# Side-chain swaps in a minibinder against a PadR-domain protein

The surface this binder covers has three parts: a helix bearing both nonpolar and polar side chains, strands that display aromatic rings and a lysine, and a loop with two consecutive prolines. It belongs to a Bacteroidota protein containing the N-terminal domain of a PadR transcription regulator.

Target sequence: MENSADNVRSQMRKGVLEYCILSILARKEAYASSILDDLKSANMIVVEGTLYPLLIRQKNQGLLSYRWEESTQGPPRKYYCITEKGRQQLREMDQAWQEIVETIETIKQ

The minibinder has 64 residues and meets this surface mainly with its second and third helices.

Starting binder sequence: MTKTERAELILEELRIAFRAGDNAGVRKLMDQADAVVEEAGKESEEAMFEMQELVLELISRAFQ

The predicted pose of the binder on its target:
Amino acid sequence: MENSADNVRSQMRKGVLEYCILSILARKEAYASSILDDLKSANMIVVEGTLYPLLIRQKNQGLLSYRWEESTQGPPRKYYCITEKGRQQLREMDQAWQEIVETIETIKQ
Amino acid sequence: MTKTERAELILEELRIAFRAGDNAGVRKLMDQADAVVEEAGKESEEAMFEMQELVLELISRAFQ
Repeated sequence: MENSADNVRSQMRKGVLEYCILSILARKEAYASSILDDLKSANMIVVEGTLYPLLIRQKNQGLLSYRWEESTQGPPRKYYCITEKGRQQLREMDQAWQEIVETIETIKQ
Repeated sequence: MTKTERAELILEELRIAFRAGDNAGVRKLMDQADAVVEEAGKESEEAMFEMQELVLELISRAFQ
């Protein structure tokens, strides 16, 4: 069984990353490499091995979709976009996040 | 058959499809690799991430 600190960190990171991914895709369609760059610019450094499973999960949940883009020198790449279901989920996440922020600010007062 | 063995078979098929110019086959096989990652995730989140790392390595080798 994992220790408590590792479990908490894992749970918190996953939910935040999924929220970030939808937020990025609500602004623009993007390759995974572009999503990684945006996350890095926001001080959330993530590797491909972490990002891709989250993209798979969100696609299977119907929150995002993709189209293939062929490459002359390697594997084809997926170009991701948010779906209408994904935008609805994002609105719910925005609300939940705001409630968390307000709760913590109230407690810290 | 283990999930690792399934991923390795996908690599073999990817290499063949790519060399044959079978673009639809390549895309289908890459989606099959995603399915193996998702299936590993049913066991644990750690297994999901570990399988994704393996799949990325195998795809890289297939396109060398």

All structures and binding outcomes here are computed, and none has been measured. Each round makes one swap in the binder and compares it with the baseline, the best design so far.

## Round 1: D34E

Binder Asp34, on helix 2, rests against the target's Ile56 and forms a salt bridge with its Lys78. What happens when glutamate carries the same charge one carbon farther out?

Result: Predicted affinity falls, and the variant cannot be placed reliably on the target. Since the charge is unchanged, side-chain length probably matters here.

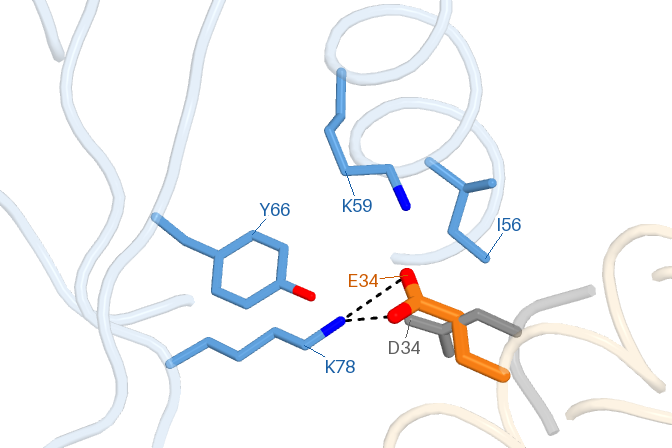
D34E near target Ile56, Lys59, Tyr66 and Lys78, with the old side chain gray, the new one orange and target residues blue. In every panel, a dashed line is a polar contact in that particular model; the text goes by what most predictions agree on, which may be fewer bonds.

## Round 2: E38D

One turn along, binder Glu38 hydrogen-bonds to target Asn60. How does a shorter acid fare in its place?

Result: The variant comes out far behind in the prediction, with no dependable binding arrangement. Aspartate may lack the reach to engage that asparagine.

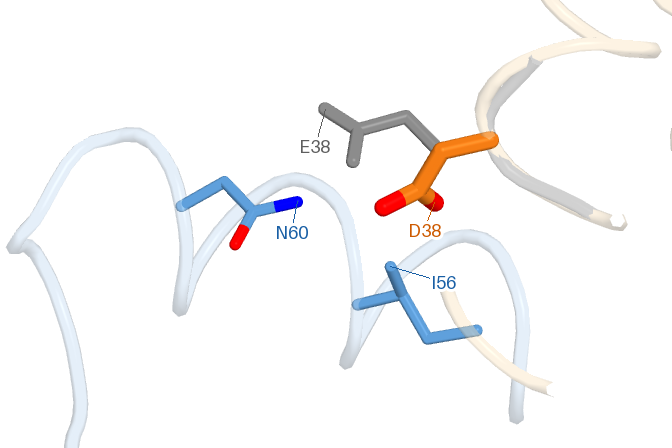
E38D laid onto the earlier design's pose, with target Ile56 and Asn60.

## Round 3: E45A

On helix 3, binder Glu45 makes a salt bridge with target Lys14. Alanine favors helices but has no charge. How does that trade work out?

Result: Computed binding goes down, and the binder's placement is uncertain. Losing the attraction to a positive part of the target is the likely cause.

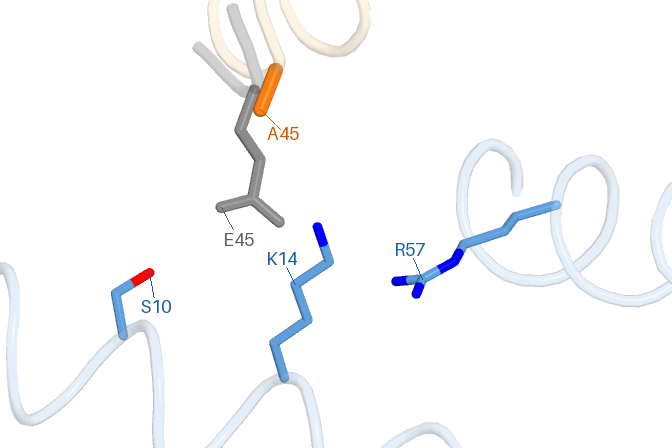
E45A with target Ser10, Lys14 and Arg57.

## Round 4: V37I

Binder Val37, on helix 2, makes a nonpolar contact with target Ile56. What does one more carbon do there?

Result: Predicted affinity falls, so the starting design remains the baseline. No trustworthy complex emerges, though one plausible reading is that there is little room beyond valine.

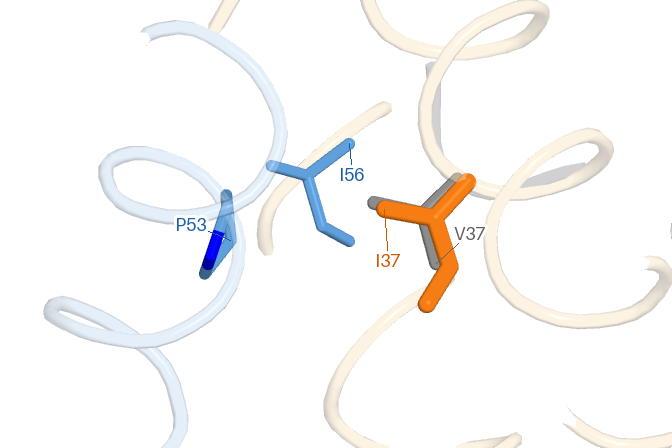
V37I beside target Pro53 and Ile56.

## Round 5: Q52A

Binder Gln52, on helix 3, lies against Gly49, Tyr52 and Pro53 of the target helix. What follows when its long polar side chain becomes a methyl group?

Result: Computed binding goes up sharply, and Q52A enters the baseline. Binder Ala52 still touches target Tyr52 and Pro53 but gives up Gly49. Meanwhile, binder Asp34 and Val37 both gain contact with target Tyr52, the aspartate adding a hydrogen bond. The smaller residue probably lets that tyrosine settle against helix 2, so trimming one side chain can create contacts for others.

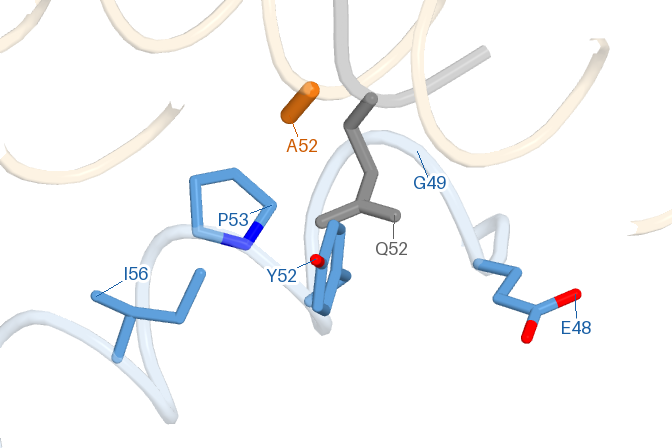
Q52A among target Glu48, Gly49, Tyr52, Pro53 and Ile56.

## Round 6: D34F

Binder Asp34 now touches target Tyr52 and Ile56, hydrogen-bonds to the tyrosine and pairs with target Lys78. How does an aromatic ring suit this mixed environment?

Result: Predicted affinity falls steeply. Phenylalanine keeps contact with target Tyr52 and Ile56 but makes neither polar bond. Binder Val37, Glu38 and Phe49 also lose their packing against target Tyr52, Asn60 and Leu54, respectively, which suggests that the ring's bulk disturbs the wider fit.

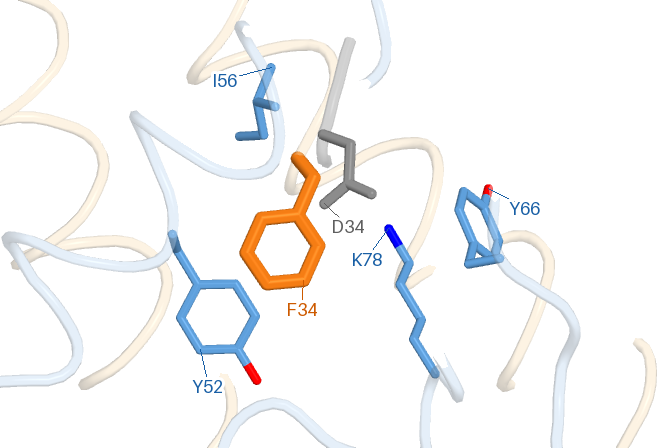
D34F with target Tyr52, Ile56, Tyr66 and Lys78.

## Round 7: D34K

Lysine can both pack and hydrogen-bond, and it is positive. What if it replaces binder Asp34 among target Tyr52, Ile56 and Lys78?

Result: This swap lands far behind in the prediction, without a reliable pose. It presumably turns attraction to target Lys78 into repulsion, while adding length where a short residue seems to fit.

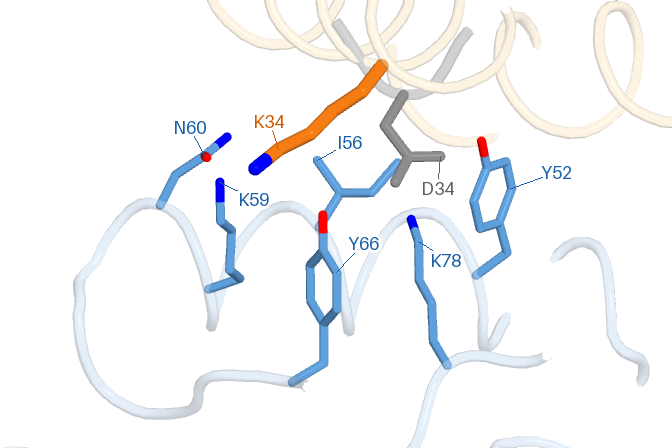
D34K overlaid on the earlier design's pose, near target Tyr52, Ile56, Lys59 and Lys78.

## Round 8: L56D

Binder Leu56, on helix 3, leans on target Glu48 and Tyr52. What comes of putting a small acid there?

Result: Computed binding goes down a long way. The aspartate only grazes target Tyr52. Lost nonpolar packing is a likely reason, perhaps compounded by a negative charge near target Glu48.

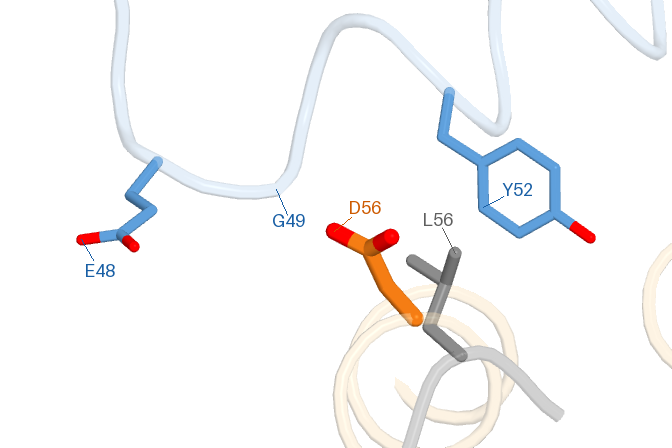
L56D beside target Glu48, Gly49 and Tyr52.

## Round 9: R27G

Binder Arg27, on helix 2, lies along target Trp68 and Pro76 and forms a salt bridge with target Glu70. What does removing its side chain do?

Result: The variant comes out behind in the prediction. Glycine retains just a faint contact with target Trp68. The missing packing and salt bridge probably explain this, and glycine may also loosen the helix.

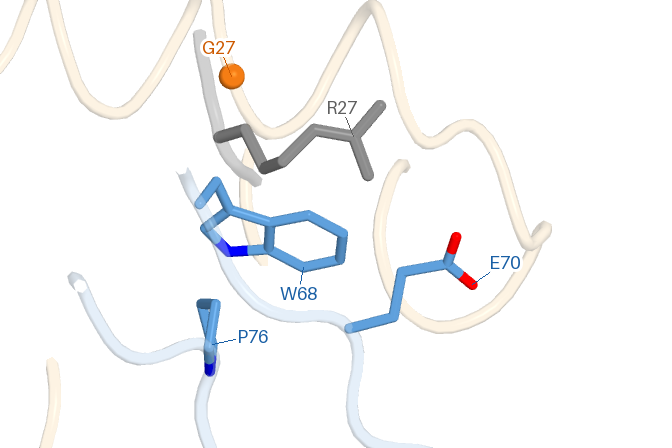
R27G with target Trp68, Glu70 and Pro76.

## Round 10: E38H

In the baseline, binder Glu38 both touches and hydrogen-bonds to target Asn60. How does histidine's polar ring compare?

Result: Predicted affinity rises, and the baseline becomes E38H/Q52A. Histidine keeps both interactions with target Asn60. Elsewhere, binder Val37 gains contact with target Pro53, while binder Met48 loses target Ile56. The ring may offer the reach that aspartate lacks with less flexibility than glutamate, but the contacts alone do not explain the gain.

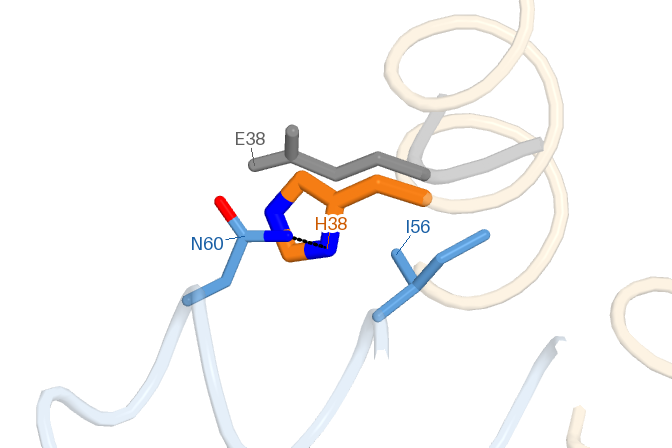
E38H beside target Ile56 and Asn60.

## Round 11: F18Y

Binder Phe18 reaches from helix 1 to Pro75 in the target loop. What does a hydroxyl on its ring change?

Result: Computed binding holds about level, and the baseline keeps phenylalanine. Tyrosine touches target Gly74 as well as Pro75, but the extra contact apparently adds little.

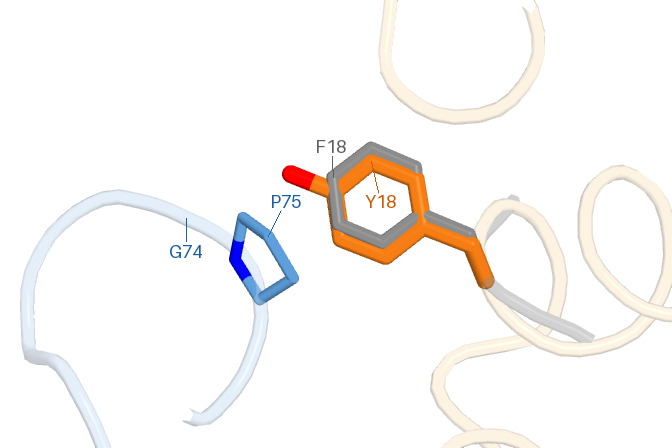
F18Y next to target Gly74 and Pro75.

## Round 12: A33G

Binder Ala33, on helix 2, only brushes target Tyr52. What happens without its methyl group?

Result: Predicted affinity is essentially unchanged, and alanine stays. Glycine makes the same marginal contact, suggesting that the methyl contributes little to the interface.

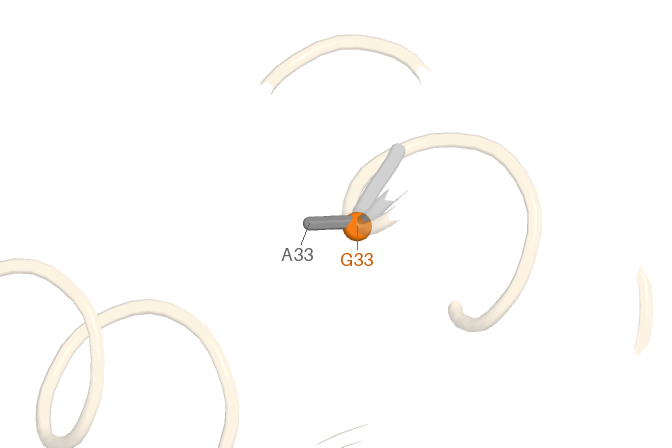
A33G, with no target residue near enough to be drawn.

## Round 13: R27H

Binder Arg27 still touches target Trp68 and Pro76 and pairs with target Glu70. How does a shorter, mostly neutral histidine do?

Result: The two designs come out about even in the prediction, so arginine remains. Histidine preserves the packing and hydrogen-bonds to target Glu70. Binder Asn23 gains contact with that glutamate, and binder Met30 and Phe63 with target Pro76. However, binder Phe18 leaves target Pro75, and binder Asp31 loses its salt bridge to target Lys78. These changes may cancel out.

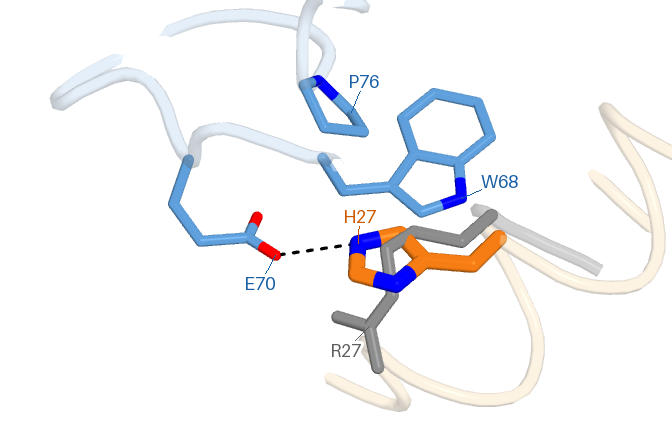
R27H among target Trp68, Glu70 and Pro76.

## Round 14: R27K

Lysine shares the charge of binder Arg27 but has a smaller tip. How does it fare against target Trp68, Glu70 and Pro76?

Result: Computed binding hardly moves, and the swap is not kept. Lysine reproduces the packing and salt bridge, while binder Asn23 gains a hydrogen bond to target Glu70. The position seems to accept different side chains that combine packing with a polar link to that glutamate.

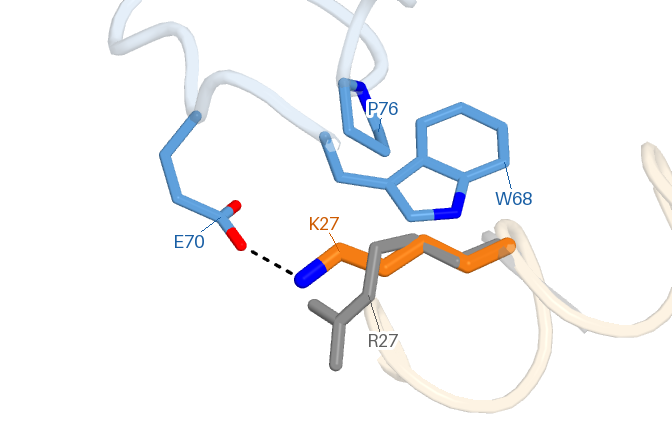
R27K beside target Trp68, Glu70 and Pro76.

## Round 15: V37R

Binder Val37 now nestles among target Tyr52, Pro53 and Ile56. What does a long, charged arginine do in that setting?

Result: Predicted affinity falls by a wide margin, and the model offers no reliable placement. Together with V37I, this points to a snug nonpolar site, where burying a charge would add to the cost of extra size.

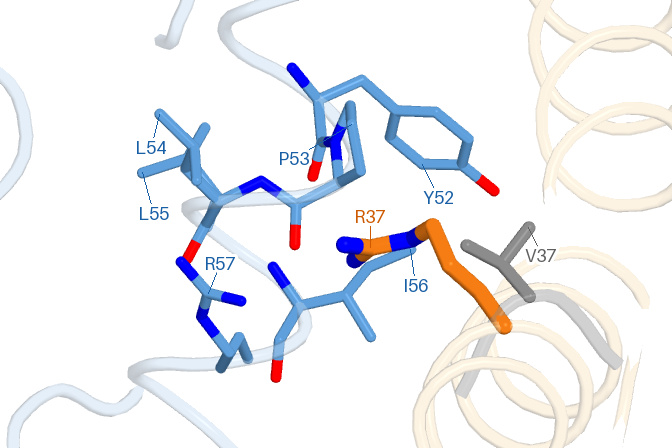
V37R superimposed on the earlier design's pose, near target Tyr52, Pro53, Ile56 and Arg57.

## Round 16: F49Y

Binder Phe49, on helix 3, covers target Thr50, Pro53 and Leu54. How does this patch respond to a more polar ring?

Result: Neither design comes out clearly ahead in the prediction, and phenylalanine is retained. Tyrosine keeps target Thr50 and Pro53 but loses Leu54, so the first two contacts may be enough.

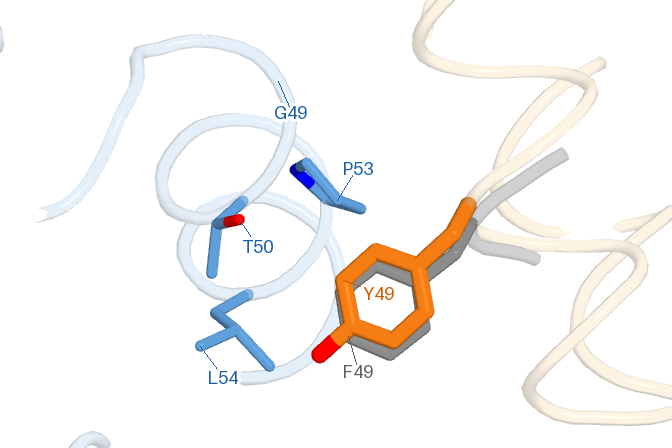
F49Y with target Gly49, Thr50, Pro53 and Leu54.

## Round 17: A52K

Binder Ala52 sits against target Tyr52 and Pro53, about a helical turn from the target's acidic Glu48. What happens with lysine here?

Result: Computed binding goes down heavily, leaving the arrangement of the complex in doubt. Glutamine and lysine both trail alanine, which suggests that long side chains obstruct the close approach of the helices.

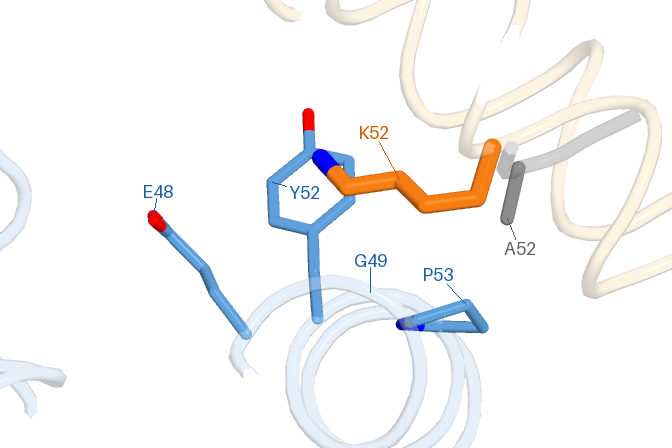
A52K among target Glu48, Gly49, Tyr52 and Pro53.

## Round 18: D34M

Binder Asp34 contacts target Ile56 and has polar bonds to target Tyr52 and Lys78. How does flexible, nonpolar methionine compare?

Result: It comes out far behind in the prediction and is set aside. The pose is uncertain, but methionine cannot form the salt bridge and is a poor hydrogen-bond partner. All the swaps at this position fit a need for both short length and negative charge.

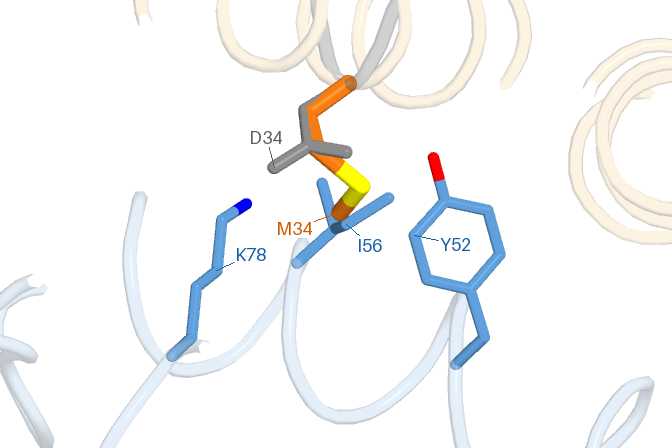
D34M laid onto the earlier design's pose, with target Tyr52, Ile56 and Lys78.

## The resulting design: E38H/Q52A

The best design in the series is E38H/Q52A. Its interface is modelled with confidence, and it comes out far ahead of the start in the prediction.

Final binder sequence: MTKTERAELILEELRIAFRAGDNAGVRKLMDQADAVVHEAGKESEEAMFEMAELVLELISRAFQ

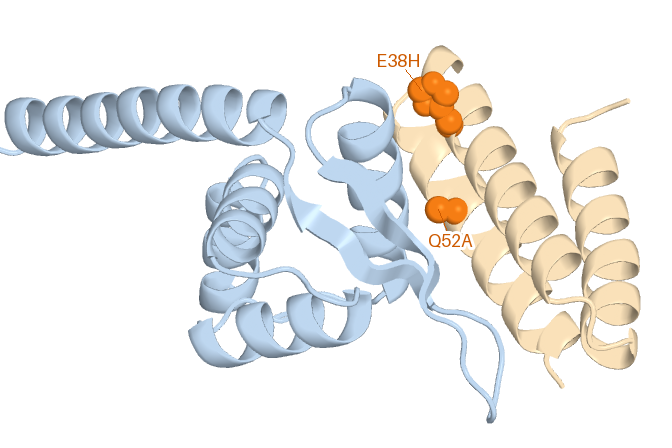
The whole final complex, with the target pale blue, the binder pale orange and the E38H/Q52A side chains as orange spheres.

## What does this target want from a binder?

The predictions favor a close fit around target Tyr52, Pro53 and Ile56. On the binder, that means a small Ala52, a compact nonpolar Val37 and a hydrophobic Leu56. Either phenylalanine or tyrosine serves at binder position 49, as at position 18 by the target loop.

Among the polar contacts, they favor binder Asp34, a short acid that links target Tyr52 and Lys78, and binder His38 facing target Asn60. Binder Glu45 is preferred to alanine and pairs with a positive target residue, Lys14 at the start and Arg57 in the final model. At binder position 27, arginine, lysine and histidine do about equally well, each covering target Trp68 and Pro76 while engaging Glu70.

For predicted affinity, the binder changes to avoid are added bulk at 37 or 52, a longer or nonacidic residue at 34, aspartate at 38 or 56, and cutting back the side chain to glycine at 27 or alanine at 45. Even one carbon more at 34 or 37, or one fewer at 38, lowers computed binding, so a matching chemistry appears to need a matching length.